The target was a DUF4062 domain-containing protein from Actinomycetes, possibly one domain of a longer chain. Its site was a mostly helical surface, approached by the first and third helices of an 89-residue minibinder.

Target sequence: MKVFISSVREGLEEERDSLRGLIMALGHTPVLFEDFSAQPVPSREACLTALESADVYLLLLGPNYGHVFLETGHSATHDEWVYAQQLGKPRLVYRKNGVRFEPDQQEFSRIVQAYATGVFRDSFSNSAELQTKVVQGLRELNRNHPTWISGS

Starting binder: SSEDEEERRRQARKVARGFRSIAREYRKEFEEIKAAKGESDEAEEVEQQLNLLVALIEEYEDGGGSEELEDRILDVAMRIIKMEKRLQQ

Folding the sequences together gives this model.
């Protein structure tokens, strides 16, 4: 499976780096924007195109919302969430515990929380807990995915 | 076939490496908690679960992987998380 990891990197560096290794070890393909060969900050189009080809959308909610783009009024992560919803991608959401969310991120978290179907949610306090819960989430999707979008 | 079995064992070794990385992080967190709170019967139980986790990962790898052992590994890992959270209170 291609697993698109949606989050800002700032404040989630350890989480993003450890998930890359874990997802590869599980025999899946992790998709992280810092791994794109183009430039340190890939275009919004490159990220959304990569999301189109992904089988799973995985959202990490940490304290930071990220840079707001004038075109959408949203951060890159928020635009990716909206696009994943439009594409009907299976979504895993993991919220970091014990950190203060900035106001824009609090609002984004509320928007994400409002969705009732097609979303698996959990929380984590550290990278090791996150890794364990991601393995559980991916296994559950493999066993119970009548809405799973296989590569087409 | 023997090619499918070889691929299964190769994948099991990769998955076991991932589980070992998780186990090492849980041990590290446990040692920090124990240093802050001291020894207790509850801390001893956490250490026993950490040792069980490592043993299950070795069995998983040696046997070429199984869904049953994966389930047990994940159950023990989640138990450790809950136990460590209680120790921090």
């Amino acid at each position: 499976m291609k697993v698109f990891i949606s989050s800002v990197r700032e404040g989630l560096e350890e989480e993003r780096d450890s998930l890359r290794g874990l997802i590869m070890a599980l025999g899946h393909t992790p998709v992280l924007f810092e791994d794109f060969s183009a430039q340190p900050v890939p275009s919004r189009e490159a990220c959304l195109t990569a999301l189109e080809s992904a089988d799973v959308y995985l959202l990490l909610l940490g304290p930071n919302y990220g840079h707001v783009f004038l075109e959408t009024g949203h951060s890159a992560t928020h635009d990716e969430w909206v696009y994943a919803q439009q594409l009907g991608k299976p979504r895993l959401v993991y919220r970091k515990n014990g950190v203060r969310f900035e106001p824009d991120q609090q609002e984004f978290s509320r928007i994400v929380q409002a969705y009732a179907t097609g979303v698996f949610r959990d929380s984590f306090s550290n990278s090791a807990e996150l890794q364990t819960k991601v393995v559980q989430g991916l296994r559950e999707l493999n066993r119970n995915h009548p809405t799973w979008i296989s590569g087409s | 076939s023997s090619e499918d079995e070889e691929e299964r064992r190769r994948q099991a070794r990769k998955v076991a490496r991932g589980f070992r990385s998780i186990a090492r992080e849980y041990r590290k967190e446990f040692e920090e908690i124990k240093a802050a709170k001291g020894e207790s019967d509850e801390a001893e139980e956490v250490e026993q679960q950490l040792n069980l986790l490592v043993a299950l990962i070795e069995e998983y790898e040696d046997g070429g992987g199984s869904e049953e052992l994966e389930d047990r590994i994940l159950d023990v890992a989640m138990r450790i998380i809950k136990m460590e959270k209680r120790l921090q209170q």

On the target, the site comprised L22 to G27 and a longer stretch from S125 to R143, where nonpolar V135 lay among polar and charged neighbors. All structures and effects on binding described here were computed, and none has been tested experimentally. Each variant carried two changes to the binder and was compared with the parent, the best design up to that point.

The first variant, I22→V with E70→R, was disfavored by the calculation and had no reliable pose. In the parent, I22 on helix 1 rested against target Q131, and E70 on helix 3 formed a salt bridge with target R139. Valine has less reach, and arginine would set one positive charge against another, so either could have been responsible.

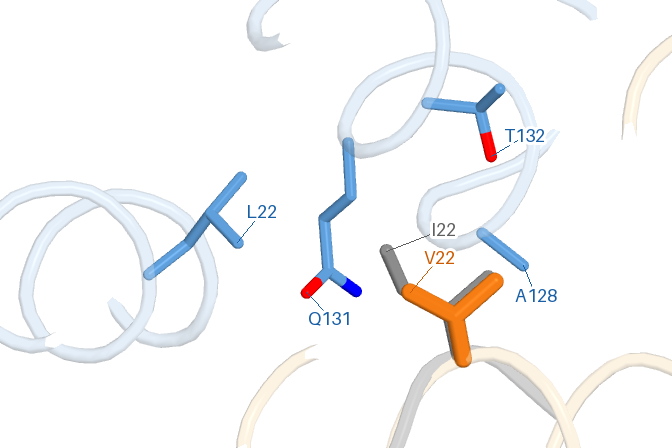
I22→V overlaid on the parent's pose near target L22, A128, Q131 and T132, with the old side chain gray, the new one orange and target residues blue. The close-ups each come from a single predicted structure, whose polar contacts are dashed; the description keeps to bonds found in a majority of the models.

E25→K with E67→D left the modelled interface about level. Binder E25 had hydrogen-bonded to the backbone of target A128, whereas lysine bonded to and lay against target Q131. On helix 3, E67 had paired with target R139 and R143. The shorter aspartate kept the R139 salt bridge and added a backbone hydrogen bond with it, but lost R143. The parent was retained.

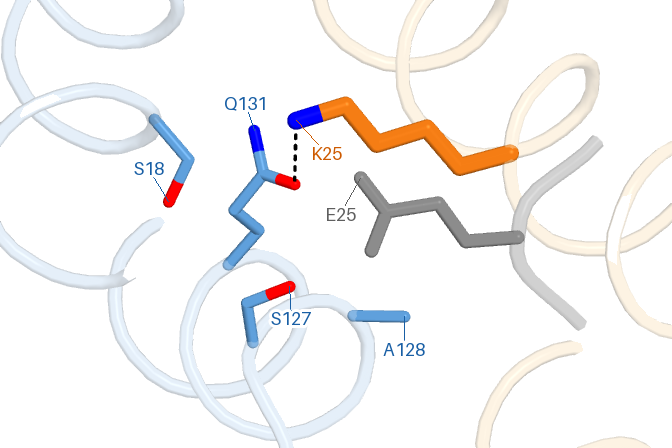
E25→K beside target S18, S127, A128 and Q131.

E67→D with A77→M improved the modelled interface, and this variant became the parent. D67 again engaged target R139. On helix 3, A77 had only grazed target T132, while the longer methionine packed against it. Since D67 had appeared in a neutral pair, filling this space was the likelier source of the gain, although methionine was never tried alone.

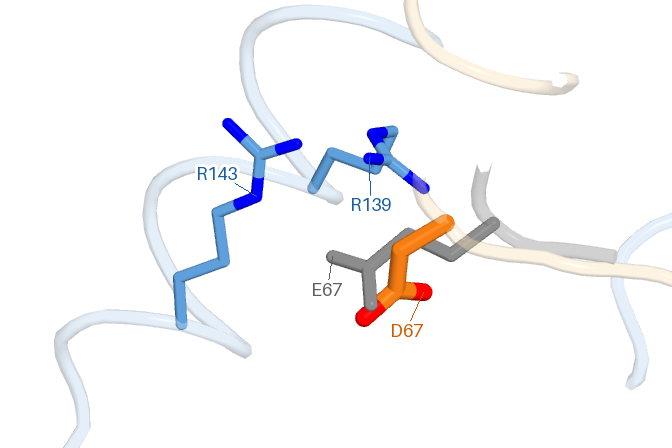
E67→D beside target R139 and R143.

The calculation strongly disfavored D67→V with E70→N, and could not place the binder with confidence. Both acids had formed salt bridges with target R139. Removing them together probably left that arginine poorly compensated, with no large nonpolar side chain to cover it instead.

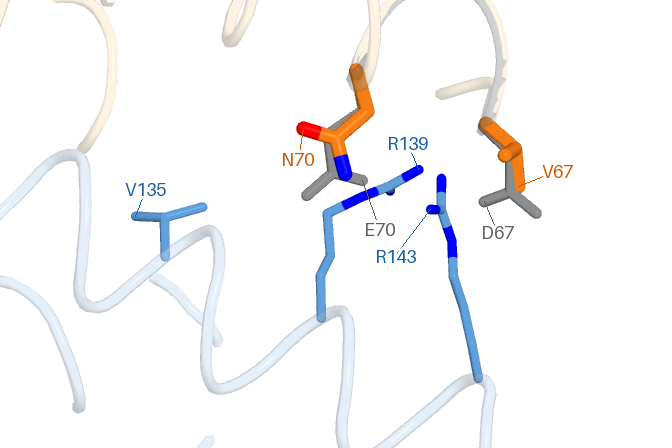
D67→V and E70→N overlaid on the parent's pose near target V135, R139 and R143.

With I22→Q and L74→E, the modelled interface deteriorated sharply and the pose became uncertain. Binder I22 had leaned on target Q131, and L74, on helix 3, on target V135 and Q136. Both replacements put polar groups where hydrocarbon had been packed. Shedding water from a glutamate beside valine would be especially costly, though the two effects could not be separated.

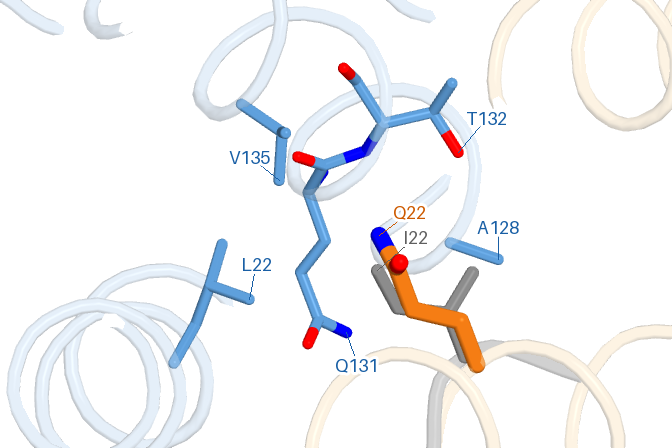
I22→Q overlaid on the parent's pose near target L22, A128, Q131, T132 and V135.

E25→D with L74→I was disfavored. In this parent, E25 hydrogen-bonded to target Q131, which the shorter aspartate scarcely reached. I74 kept leucine's contacts with target V135 and Q136 and also met R139. The lost hydrogen bond may have mattered, as may isoleucine's branching close to the backbone, which suits a helix less well.

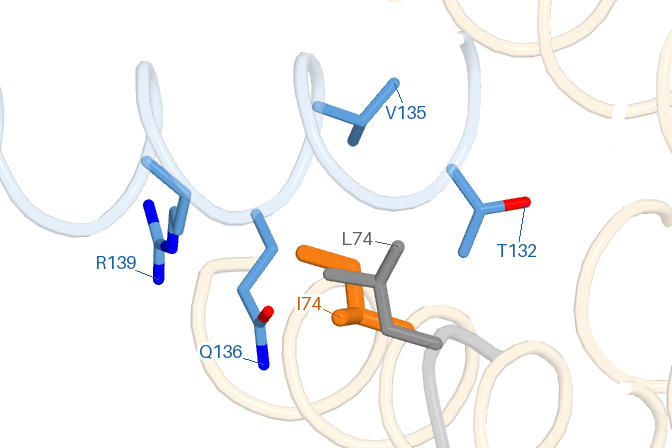
L74→I beside target T132, V135, Q136 and R139.

Combining I22→L with E70→H made the modelled interface much worse, leaving no dependable pose. Leucine kept the size of binder I22 but altered the shape presented to target Q131. Histidine, usually uncharged, could not be expected to replace the salt bridge from E70 to target R139.

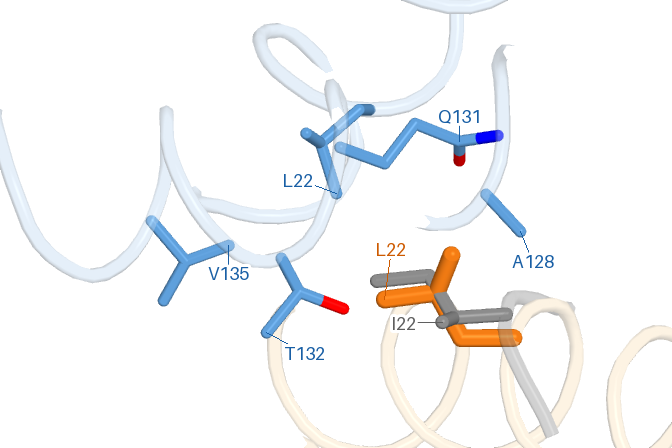
I22→L beside target L22, A128, Q131, T132 and V135.

E29→R with E70→F was strongly favored by the calculation, and both changes were carried forward. On helix 1, E29 had only brushed target N126 and A128, whereas arginine packed against N126. Phenylalanine gave up the salt bridge to target R139 but lay against that residue and reached target L26 and V135 as well. An aromatic ring can cover nonpolar side chains while sitting favorably beside arginine, which plausibly outweighed the lost charge pair. Binder K14 also gained contact with target A25.

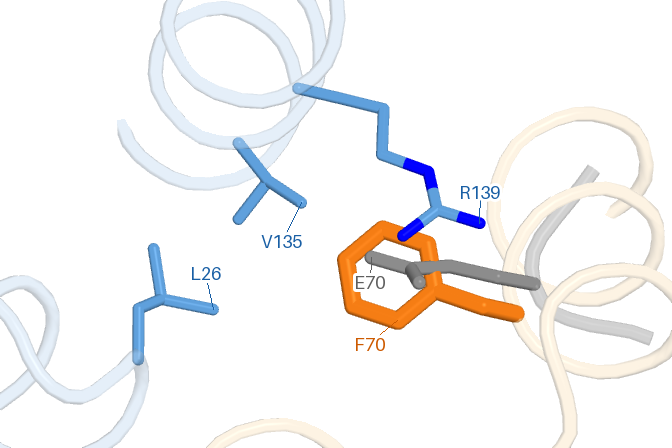
E70→F beside target L26, V135 and R139.

The modelled interface deteriorated greatly with D67→E and F70→E, both returns to starting residues. E70 recovered its salt bridge to target R139 but gave up L26 and V135. E67 made only glancing contact with target R139 and R143, losing aspartate's bonds to R139. Because binder R29 was still present, it evidently could not sustain the earlier gain in this setting.

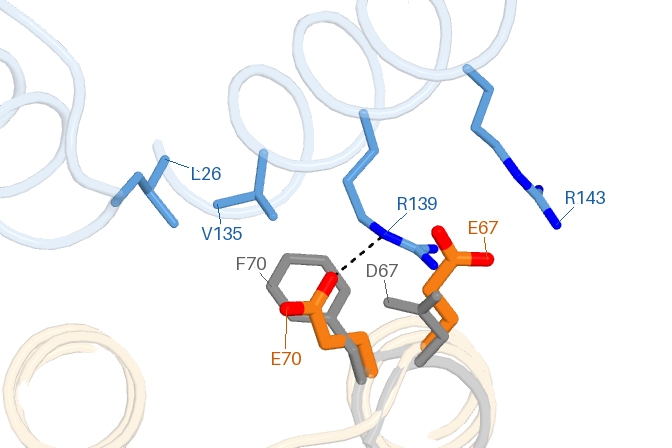
D67→E and F70→E beside target L26, V135, R139 and R143.

The calculation disfavored Q11→R with K85→Q. On helix 1, Q11 had hydrogen-bonded to the backbone of target A25 and L26, which arginine merely skimmed. Late in helix 3, glutamine lost the salt bridge that K85 had made with target E129. Binder R29 also left target N126, while M78 gained target Q136. Weaker polar attachment at both ends of the interface was a reasonable explanation.

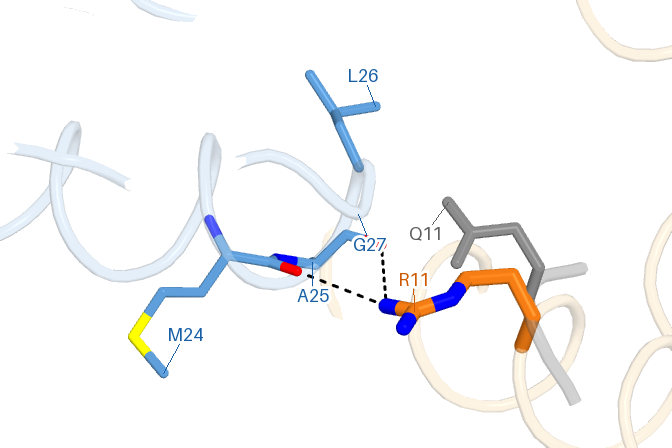
Q11→R beside target M24, A25, L26 and G27.

For D67→T with L74→I, the modelled interface deteriorated. Threonine made no lasting target contact where aspartate had held R139, and a new salt bridge from binder D75 to that arginine apparently did not compensate. I74 again touched target V135, Q136 and R139. Its wider contact had now accompanied a poorer result twice, though always alongside the loss of a polar interaction.

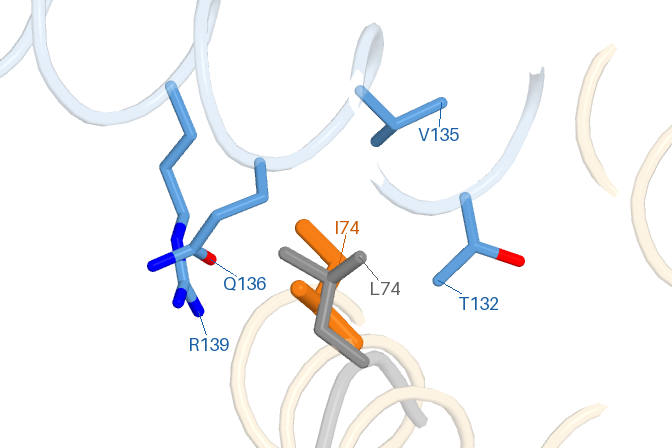
L74→I beside target T132, V135, Q136 and R139.

Q11→S with F70→I was disfavored by the calculation. Serine lost glutamine's hydrogen bonds to the backbone of target A25 and L26, presumably for lack of length. Isoleucine stayed against target R139 but reached neither L26 nor V135. Nonpolar character alone therefore did not reproduce the ring's contacts, although the share of the decline due to each change was unknown.

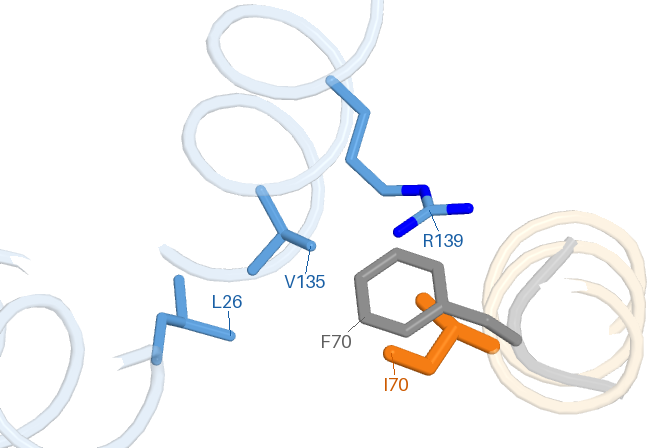
F70→I beside target L26, V135 and R139.

Y26→F with M78→L improved the modelled interface and supplied the next parent. On helix 1, phenylalanine kept tyrosine's packing on target A128 but lost its hydrogen bonds to the A128 backbone and T132. On helix 3, M78 had contacted target T132 and K133, while leucine contacted T132 and Q136. Binder I22 also gained target A128, and binder E25 bonded to target S127. Slightly different seating may have repaid the lost bonds, but neither change could be credited alone.

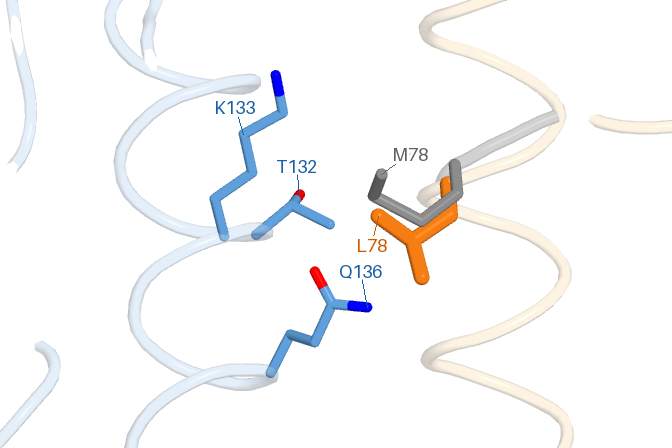
M78→L beside target T132, K133 and Q136.

D67→E with L74→F was heavily disfavored, and no trustworthy pose emerged. Lengthening the acid may have disturbed its bonds to target R139. A rigid ring may also have been too bulky for the space that binder L74 occupied against target V135 and Q136.

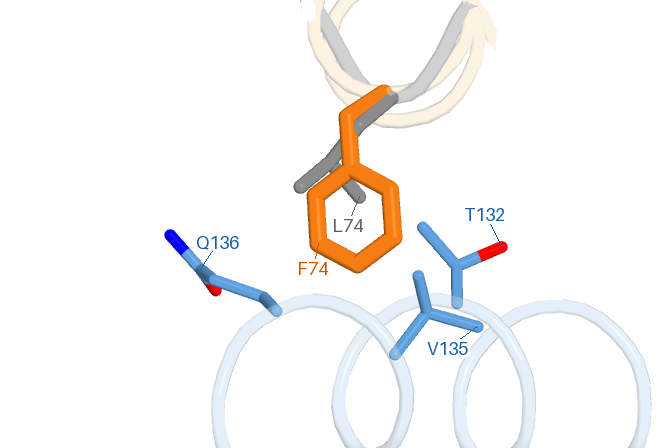
L74→F overlaid on the parent's pose near target T132, V135 and Q136.

After V15→A and I81→Y, the modelled interface deteriorated severely and the binder's placement was in doubt. V15, on helix 1, had packed against target L26, and I81, on helix 3, against target E129 and T132. Alanine could have left a gap at one end while tyrosine crowded the other.

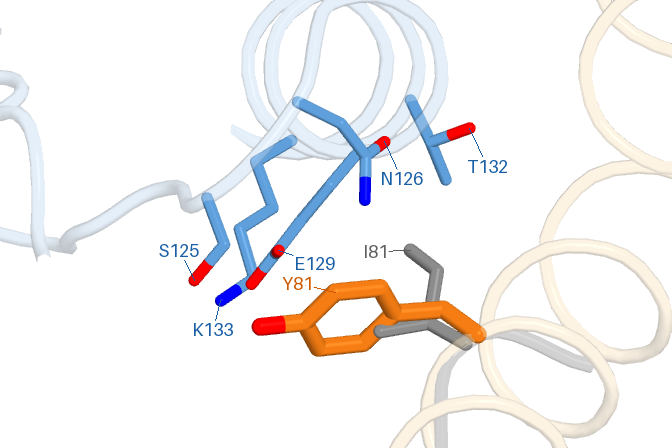
I81→Y overlaid on the parent's pose near target S125, N126, E129, T132 and K133.

The calculation was essentially indifferent to R29→I with M83→L, so the parent stayed. Isoleucine packed against target N126 as arginine had, and neither residue at binder position 83, on helix 3, made steady target contact. This suggested that position 29 did not need a positive charge.

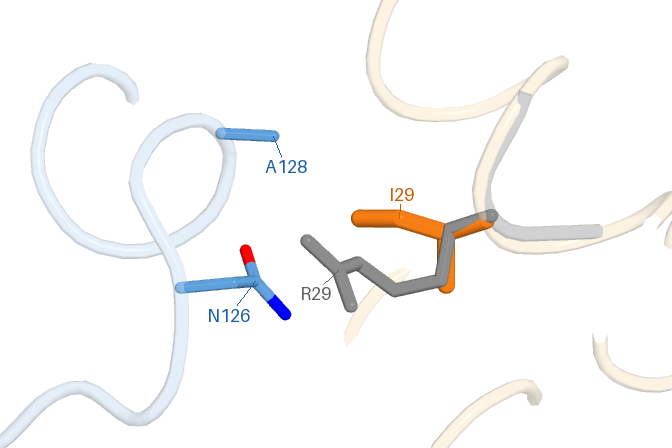
R29→I beside target N126 and A128.

F70→H with I81→L was strongly disfavored and yielded no convincing pose. Histidine is smaller and more polar than phenylalanine, and so probably a poorer cover for target L26 and V135 beside R139. Leucine may also have fitted target E129 and T132 less well than isoleucine, so the loss could not be assigned to one position.

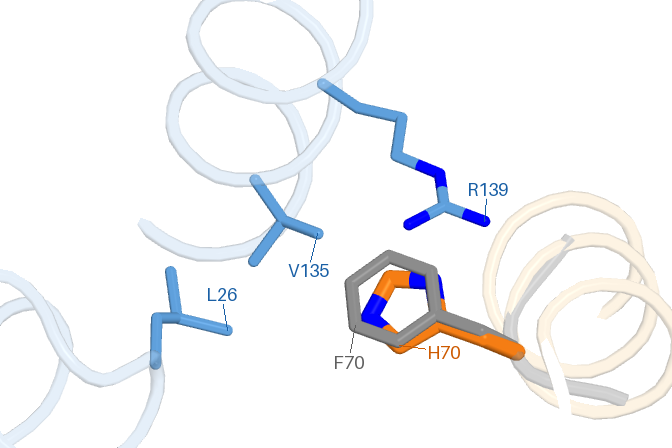
F70→H overlaid on the parent's pose near target L26, V135 and R139.

The best design carried Y26→F, E29→R, E67→D, E70→F, A77→M and M78→L. The calculation favored it by a wide margin over the start and modelled its interface with confidence.

Final binder: SSEDEEERRRQARKVARGFRSIAREFRKRFEEIKAAKGESDEAEEVEQQLNLLVALIEEYEDGGGSDELFDRILDVMLRIIKMEKRLQQ

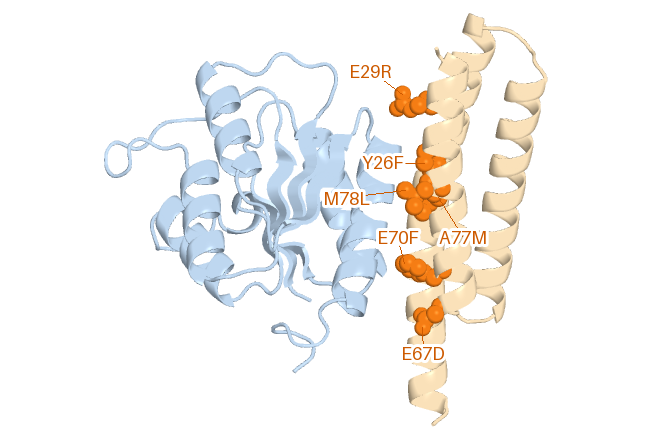
The whole final complex, with the target pale blue, the binder pale orange and side chains that differ from the start as orange spheres.

Taken together, the predictions favored a well-fitted nonpolar face with polar contacts around it, though paired changes made each preference an inference. The best supported was phenylalanine at binder position 70, spanning target L26, V135 and R139. Along the same helix, the preferred set was L74 against target V135 and Q136, M77 and L78 against target T132, and I81 against target E129 and T132. On helix 1, it was V15 against target L26, with I22 and F26 against target A128.

Around that face, the predictions favored acids near the target's arginines, with binder D67 at R139 and the unvaried D71 at R139 and R143, and a base, K85, opposite target E129. Glutamine suited binder position 11, although its backbone bonds were not evident in the final model. Position 25 appeared to need enough length to hydrogen-bond to target Q131, while position 29 tolerated either arginine or isoleucine.

The changes to avoid, on these predictions, were smaller or polar replacements for binder F70, loss of the acid at 67, and charge or extra bulk at 74. Even conservative swaps of I22, L74 and I81 appeared only in disfavored variants, suggesting that this target required the right side-chain shape as well as nonpolar character.